Tuning an antibody against a NUMOD4 domain protein

A tryptophan on a strand of the target stood out in this binding site, with aromatic side chains from both chains of the starting antibody gathered around its ring. The target was a NUMOD4 domain-containing protein from Cytophagales, and the binder was an Fv, a pair of heavy and light variable domains. None of these antibodies was made or assayed; the structures and binding effects were all computed.

Target sequence: MKTRQIVVGVNRVWDIDGYSTYFFDAKGAFYRFNARGEVIPLKRTMKRYTQGYVLKSRFFSLSQLRPMLRWHNRDEPAKNHPADF

Starting antibody: VH: QVQLVQSGAEVKKPGASVKVSCKASGYTFTDDYIHWVRQAPGQGLEWMGYINPKSGNTKYAQNFQDRVTMTRDTSISTAYMELSRLRSDDTAVYYCARSSPSADGPAFDYWGQGTTVTVSS VL: DIVMSQSPSSLSASVGDRVTITCKSSQSIFYDGVLFNLLAWYQQKPGKSPKLLIYWGDKLQSGVPDRFSGSGSGTDFTLTISSLQPEDFATYYCQQSDDGWTFGQGTKLEIK

Here is the predicted structure of the unmutated complex.
Amino acid sequence: MKTRQIVVGVNRVWDIDGYSTYFFDAKGAFYRFNARGEVIPLKRTMKRYTQGYVLKSRFFSLSQLRPMLRWHNRDEPAKNHPADF
Amino acid sequence: QVQLVQSGAEVKKPGASVKVSCKASGYTFTDDYIHWVRQAPGQGLEWMGYINPKSGNTKYAQNFQDRVTMTRDTSISTAYMELSRLRSDDTAVYYCARSSPSADGPAFDYWGQGTTVTVSS
Amino acid sequence: DIVMSQSPSSLSASVGDRVTITCKSSQSIFYDGVLFNLLAWYQQKPGKSPKLLIYWGDKLQSGVPDRFSGSGSGTDFTLTISSLQPEDFATYYCQQSDDGWTFGQGTKLEIK
């Protein structure tokens, strides 16, 4: 049985255009929602000396990811579930 | 081209209110935030707040929280800032500015031409 | 509140000079998630609206001449004009967008 890491109490600060289940918090930590709506922390990865993240099995470098960031609308009710799209 | 066009200059007495308009064109009005920034004569820039035109939701700087109201009319792509209980130190140029929630960050890439509000007794 | 402090308050320089303007934040505005700073630079000419020059601390806005550059990270930031032109006479403002939106007090650049 695998141990699953689930995090609670995180706030979405940056959303990812085209990847609605992924987000960053205020401190720059990266997360996704799983199918149950639980928040799963994700680690920064390295590919050929380039830092980045894997989203839906695709690697994005930091320079690719920056223009995809969208400031999360803080004036809407806080919701960590993709259904708010 | 993206353009923000503001209403004309206003002269007011202390205690009155002023409502400045900002008409957007050249983009989808509800896609981006509208901020209000003022500049007193010879002074720097002071952020007053924003409105999200899609939802109508606002956030105000603490110094203006009890006197400012920001609204919009999406049918005419226009944002409004109303400042009440005016004092002489509210004399300033008032700007609207656009920020994108997109990846280019919350910087203000387009600004209105400014509206001069003079408060004198 | 994050306070933004600029220096100098004003300076005079000649056409062709390299000019630097500094901006300090009261706390770090570096975003570690994708390694950028929540800092912008604006230029304002007398009687005109501000114009965005730099965002993310070091990214040049479209249409801005490449003699302008931004550098620094965390709390200490610099705007550089590599070869000053007559049209660069203006006041320059930094702005943080990490927690609210606050501007530095401005730096007035005068051309000799």
């Amino acid at each position: 049985m695998k141990t699953r890491q689930i995090v609670v109490g995180v706030n979405r600060v940056w959303d990812i255009d085209g990847y609605s289940t992924y987000f960053f918090d205020a401190k720059g930590a990266f997360y996704r929602f799983n199918a149950r709506g639980e928040v799963i922390p994700l680690k920064r990865t390295m590919k050929r000396y380039t830092q980045g993240y894997v989203l839906k099995s695709r690697f994005f470098s930091l320079s690719q990811l920056r223009p995809m960031l969208r400031w999360h609308n803080r004036d809407e009710p806080a919701k960590n579930h993709p259904a708010d799209f | 081209q993206v353009q923000l066009v503001q209403s004309g200059a206003e002269v007011k007495k202390p205690g009155a209110s002023v409502k400045v308009s900002c008409k957007a064109s050249g983009y989808t009005f509800t896609d981006d935030y509208i901020h209000w920034v003022r500049q007193a004569p010879g002074q720097g820039l002071e952020w007053m707040g924003y409105i999200n035109p899609k939802s109508g939701n606002t956030k105000y700087a603490q110094n203006f929280q009890d006197r400012v109201t920001m609204t919009r009319d999406t049918s005419i792509s226009t944002a409004y800032m109303e400042l009440s209980r005016l004092r002489s130190d509210d004399t300033a140029v008032y700007y609207c500015a656009r920020s994108s929630p997109s990846a280019d960050g919350p910087a203000f890439d387009y600004w209105g031409q400014g509206t001069t509000v003079t408060v004198s007794s | 509140d994050i306070v933004m402090s600029q220096s100098p308050s004003s300076l005079s320089a000649s056409v062709g000079d390299r000019v630097t303007i500094t901006c300090k934040s009261s706390q770090s505005i570096f975003y570690d998630g994708v390694l950028f700073n929540l800092l912008a630079w604006y230029q304002q000419k007398p009687g005109k609206s501000p114009k965005l020059l730099i965002y993310w601390g070091d990214k040049l806005q479209s249409g801005v001449p490449d003699r302008f550059s931004g550098s620094g990270s965390g709390t200490d930031f610099t705007l550089t004009i590599s070869s000053l032109q007559p049209e660069d006479f203006a006041t320059y403002y930094c702005q943080q967008s990490d927690d609210g939106w606050t501007f530095g007090q401005g730096t007035k650049l005068e051309i000799k």

Numbering runs sequentially along each chain, without an antibody scheme. Antibody residues are marked heavy or light, and unmarked residues belong to the target. At the start, heavy Y33, heavy Y50 and light W101 surrounded that tryptophan, W71. CDR-H3 made backbone hydrogen bonds to L69 and W71, while CDR-L1 lay across F24, R44, L62 and R66. Each mutant was built on and compared with the current lead, the best design up to that point.

Heavy N52S shortened a CDR-H2 asparagine that only brushed N73 and D75. Predicted affinity was essentially unchanged, so the starting design remained the current lead. The serine formed a hydrogen bond to D75, but such a bond to a loop may be worth little more than the bonds to water it replaces.

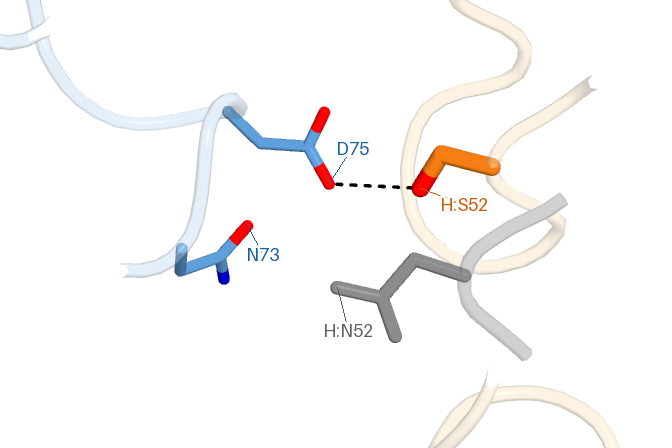
Heavy N52S is shown near N73 and D75, with the old side chain in gray, the new one in orange and target residues in blue. Throughout, dashed lines are the polar contacts of just the one model drawn; a bond that most other predictions lack is treated as absent in the text.

Light L38Y replaced a CDR-L1 leucine that had no consistent contact with the target. This mutant outperformed the start in silico and became the current lead. The tyrosine rested against W14 and hydrogen-bonded to it, suggesting that its longer, hydroxyl-tipped side chain bridged a gap that leucine could not.

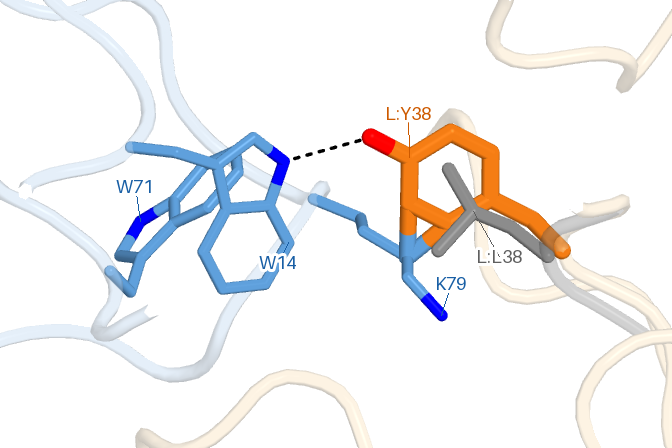
Light L38Y is shown with W14, W71 and K79.

Heavy S102F and light S97G came together. The heavy serine, in CDR-H3, lay against R70, and the light serine, in CDR-L3, grazed A78 and K79. Predicted affinity decreased sharply, and both edits were dropped. No reliable bound structure emerged. The phenyl ring may have crowded R70, or glycine may have loosened CDR-L3, but the two effects could not be separated.

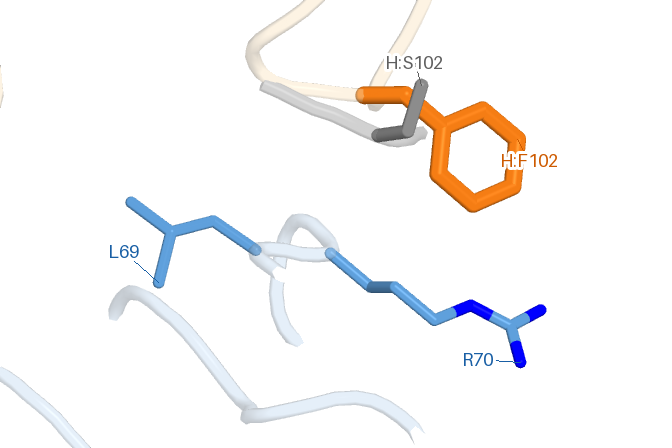
Heavy S102F is shown beside L69 and R70.

Heavy N52Y put a ring in place of the CDR-H2 asparagine, which in the current lead sat against D75 and hydrogen-bonded to it and to the R74 backbone. The edit was computed to be about neutral and was not kept. The tyrosine only skimmed E76, and the antibody shifted, bringing light F36 onto W14 and taking heavy A103 off it. With serine and tyrosine both tolerated, this position seemed to matter little.

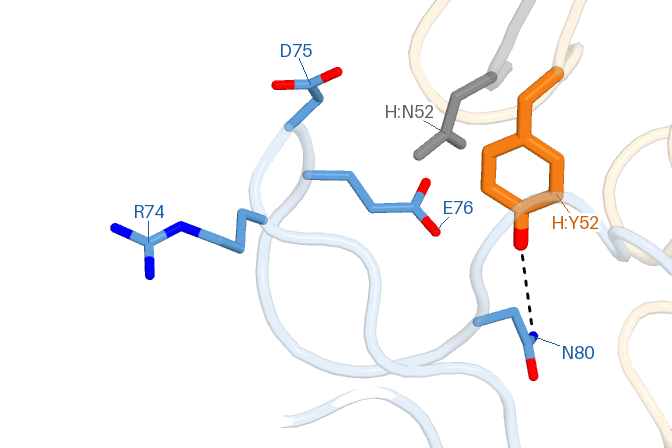
Heavy N52Y is shown among R74, D75, E76 and N80.

Light Y31Q changed a CDR-L1 tyrosine that pressed on W14 and G28 and hydrogen-bonded to the D25 backbone. The mutant was predicted to bind far more weakly and was set aside. Its position on the target was uncertain. Glutamine can form hydrogen bonds, but it probably could not stand in for a broad ring against W14.

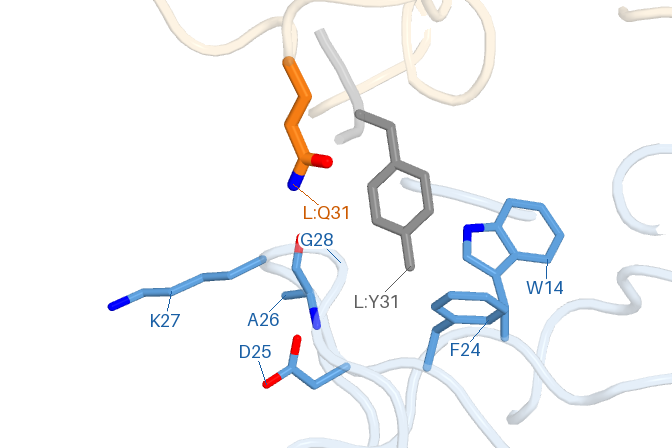
Light Y31Q is overlaid on the earlier design's pose, near W14, F24, D25 and G28.

Light Y38R exchanged the tyrosine that touched and hydrogen-bonded to W14 for arginine. It underperformed in silico, so the tyrosine stayed. There was no dependable model of the new contacts. Arginine can stack on tryptophan, but a flexible, charged side chain apparently suited this spot less well than a neutral ring.

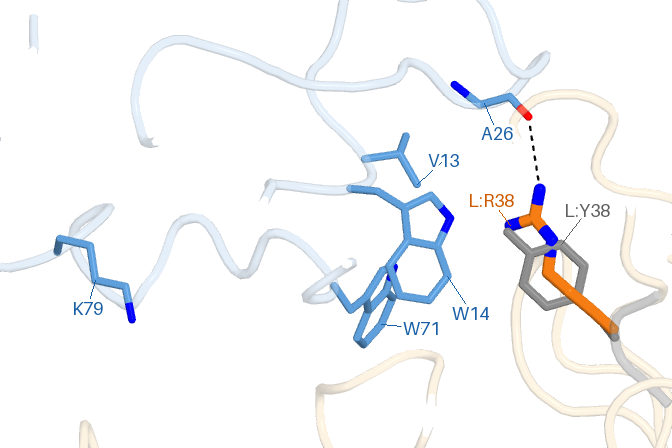
Light Y38R is shown with V13, W14, A26, W71 and K79.

Light Y31D placed aspartate where the tyrosine met W14, G28 and the D25 backbone. This was computed to be strongly unfavorable, and the current lead stood. The complex could not be modelled with confidence. A negative charge near D25 may have hurt, but since neutral glutamine also fared badly, loss of the tyrosine's shape and reach was the simpler explanation.

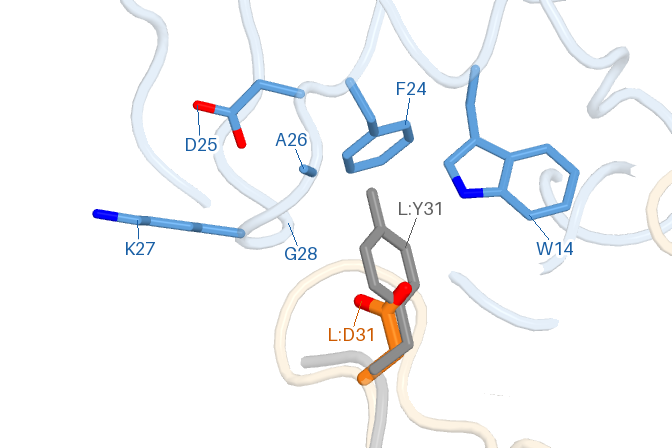
Light Y31D is shown near W14, F24, D25 and G28.

Light S97D added a charge at the CDR-L3 serine that made only glancing contact with A78 and K79. Predicted affinity decreased greatly, and the edit was discarded. No trustworthy pose was found, and the serine's sparse contacts did not explain the result. The position may have helped shape its loop, a role that a nearby target lysine could not make up for.

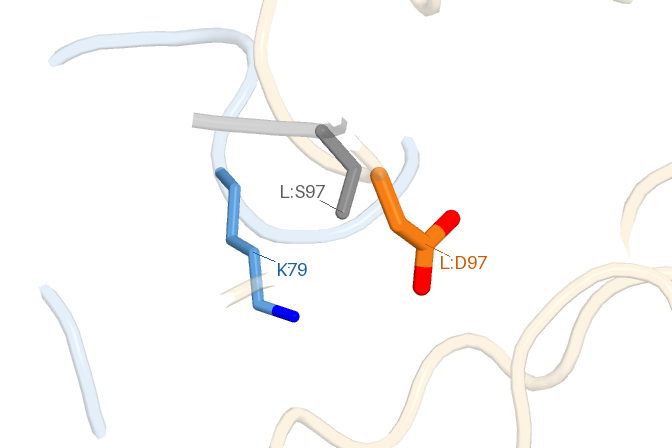
Light S97D is laid onto the earlier design's pose, beside K79.

Heavy Y33L was paired with light G33E. In the current lead, the CDR-H1 tyrosine leaned on E76 and P77 and hydrogen-bonded to the backbone of R74 and E76, while the CDR-L1 glycine used its own backbone to bond with R44 and Y53. The pair underperformed badly in silico and was not carried forward. The binding geometry was unresolved. Losing the ring, adding a side chain at the glycine, or both could have been responsible.

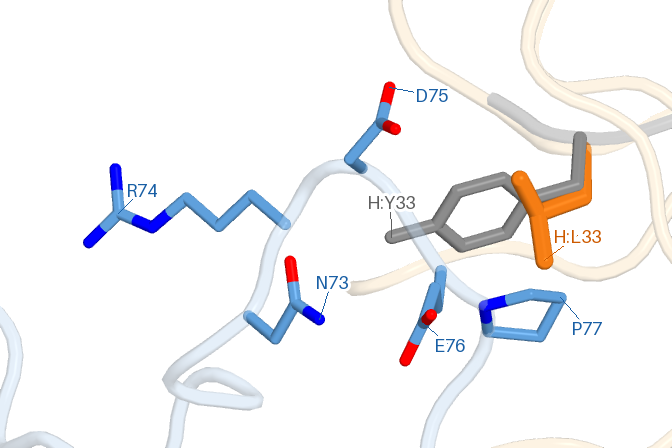
Heavy Y33L is overlaid on the earlier design's pose, along the target stretch from N73 to P77.

Light G33N changed only that glycine, the backbone partner of R44 and Y53. The mutant was predicted to bind much more weakly, so glycine was retained. No convincing complex was obtained. Glycine fits tight spaces and unusual backbone angles, and this part of CDR-L1 may have depended on either property.

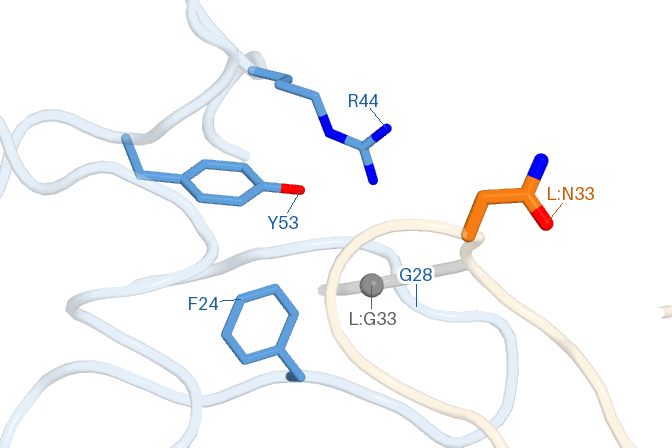
Light G33N is laid onto the earlier design's pose, with F24, G28, R44 and Y53.

Light V34K altered a CDR-L1 valine that nestled among F24, L62, R66 and L69, its backbone hydrogen-bonded to R66. Predicted affinity decreased steeply, and the valine stayed. The lysine could not be placed reliably, but it would likely have pushed a positive charge into a greasy pocket beside an arginine.

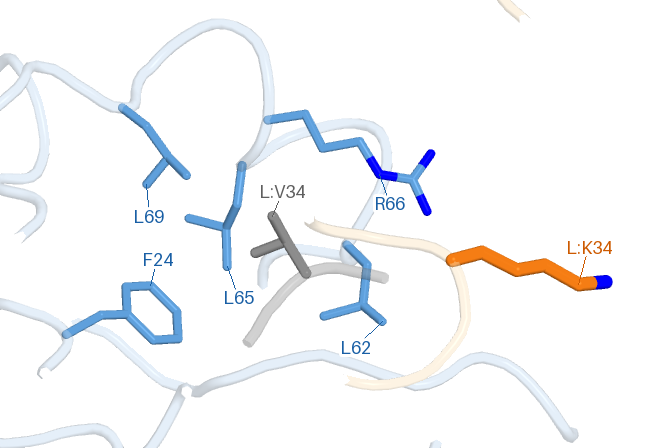
Light V34K is overlaid on the earlier design's pose, among F24, L62, L65, R66 and L69.

Heavy Y50W enlarged a CDR-H2 ring that lay on E76 and P77 in the current lead. The two designs performed about equally in silico, and the edit was not adopted. The tryptophan settled against D75 instead, apparently trading one patch of the loop for another of similar value.

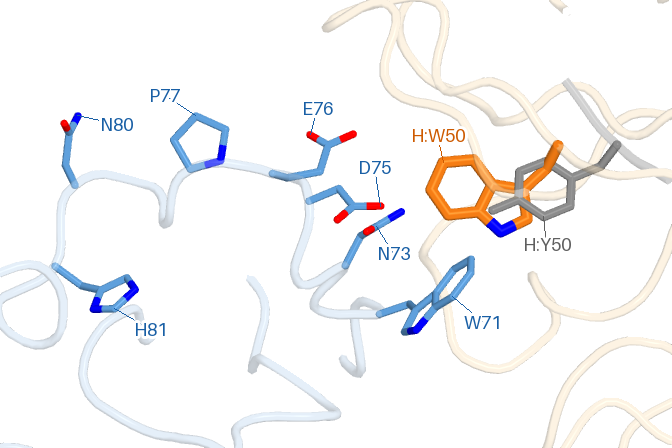
Heavy Y50W is shown with nearby target residues including W71, D75, E76 and P77.

Heavy P106L replaced a CDR-H3 proline that scarcely reached A78. This mutant was predicted to bind far more tightly and took over as the current lead. The leucine contacted both W14 and W71. Elsewhere, heavy P101 closed onto W71, heavy D104 met P67, and heavy Y50 gained a hydrogen bond to the D75 backbone. A branched, nonpolar side chain probably filled space by the tryptophans, and removing proline may also have let the loop settle closer.

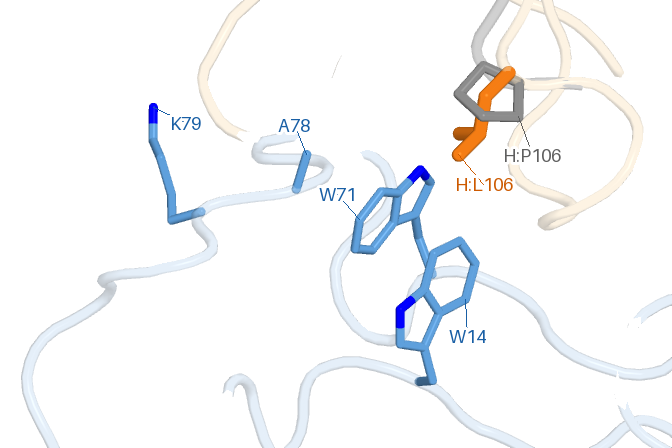
Heavy P106L is shown with W14, W71, A78 and K79.

Light D32S and light L35E together moved a negative charge along CDR-L1. In the current lead, the aspartate held R44 through a backbone hydrogen bond, while the leucine touched L62 and bonded to R66 through its backbone. Predicted affinity increased, making this double mutant the current lead. Both backbone bonds survived. The serine added a hydrogen bond to the K27 backbone, and the glutamate formed a salt bridge with R44 while still lying on L62. Light V34 traded L62 for L65, light W56 reached P67, and light Y38 lost a contact with W71. Glutamate's nonpolar stem and charged tip plausibly suited this spot, although neither edit was tried alone.

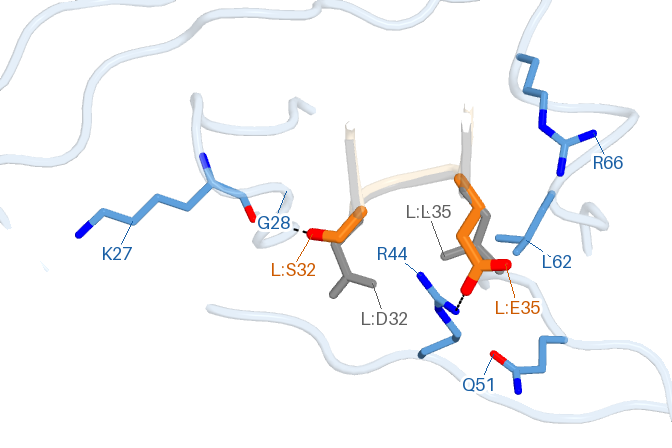
Light L35E and light D32S are shown with K27, G28, R44, Q51, L62 and R66.

Light G33K put lysine at the glycine whose backbone bonded to R44 and Y53. It was computed to be highly unfavorable and was left out. The lysine kept those bonds and touched G28. Heavy T30 and heavy D31 gained backbone bonds to R74 and light D99 met K79, but light S32 lost K27, light V34 lost L65 and heavy Y33 lost P77. These trades did not clearly explain so large an effect. Since asparagine was also poorly tolerated, a need for glycine's small size or flexibility seemed likelier than charge alone.

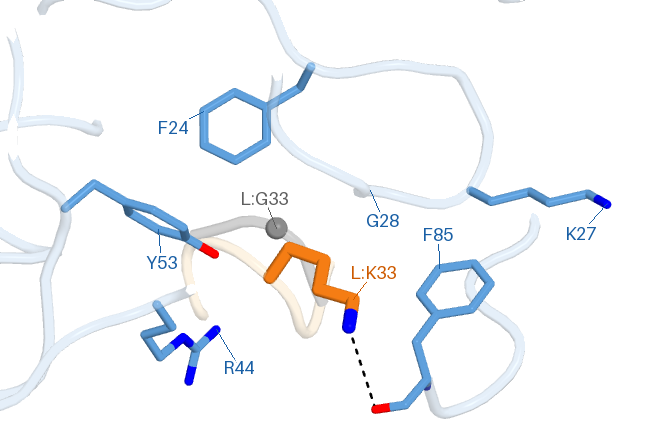
Light G33K is shown with target residues including K27, G28, R44 and Y53.

The best design overall carried heavy P106L with light D32S, light L35E and light L38Y. It was predicted to bind far more tightly than the start, and its interface was modelled with confidence.

Final antibody: VH: QVQLVQSGAEVKKPGASVKVSCKASGYTFTDDYIHWVRQAPGQGLEWMGYINPKSGNTKYAQNFQDRVTMTRDTSISTAYMELSRLRSDDTAVYYCARSSPSADGLAFDYWGQGTTVTVSS VL: DIVMSQSPSSLSASVGDRVTITCKSSQSIFYSGVEFNYLAWYQQKPGKSPKLLIYWGDKLQSGVPDRFSGSGSGTDFTLTISSLQPEDFATYYCQQSDDGWTFGQGTKLEIK

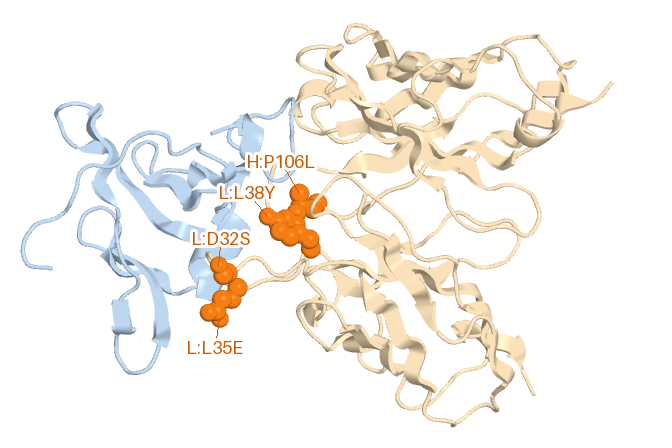
The whole final complex is shown with the target in pale blue, the antibody in pale orange and the side chains that differ from the start as orange spheres.

Taken together, the predictions favored a binder that covered the target's tryptophans, with tyrosines at light 31 and light 38 against W14 and leucine at heavy 106 against both W14 and W71. Alongside them, heavy P101 and heavy A103 paired their backbones with W71 and L69. In CDR-L1, the models preferred glycine at light 33 by R44 and Y53, and a compact nonpolar valine at light 34 by F24 and L69. Serine at light 32 and glutamate at light 35 were favored as a pair, engaging K27 and R44. Heavy 50 and heavy 52, facing the loop around D75, accepted the substitutions tried without predicted gain.

The predictions argued against glutamine or aspartate at light 31, a side chain at light 33, a positive charge at light 34 or light 38, and aspartate at light 97. Heavy S102F, light S97G and heavy Y33L appeared only in unfavorable pairs, so their individual effects remained unknown.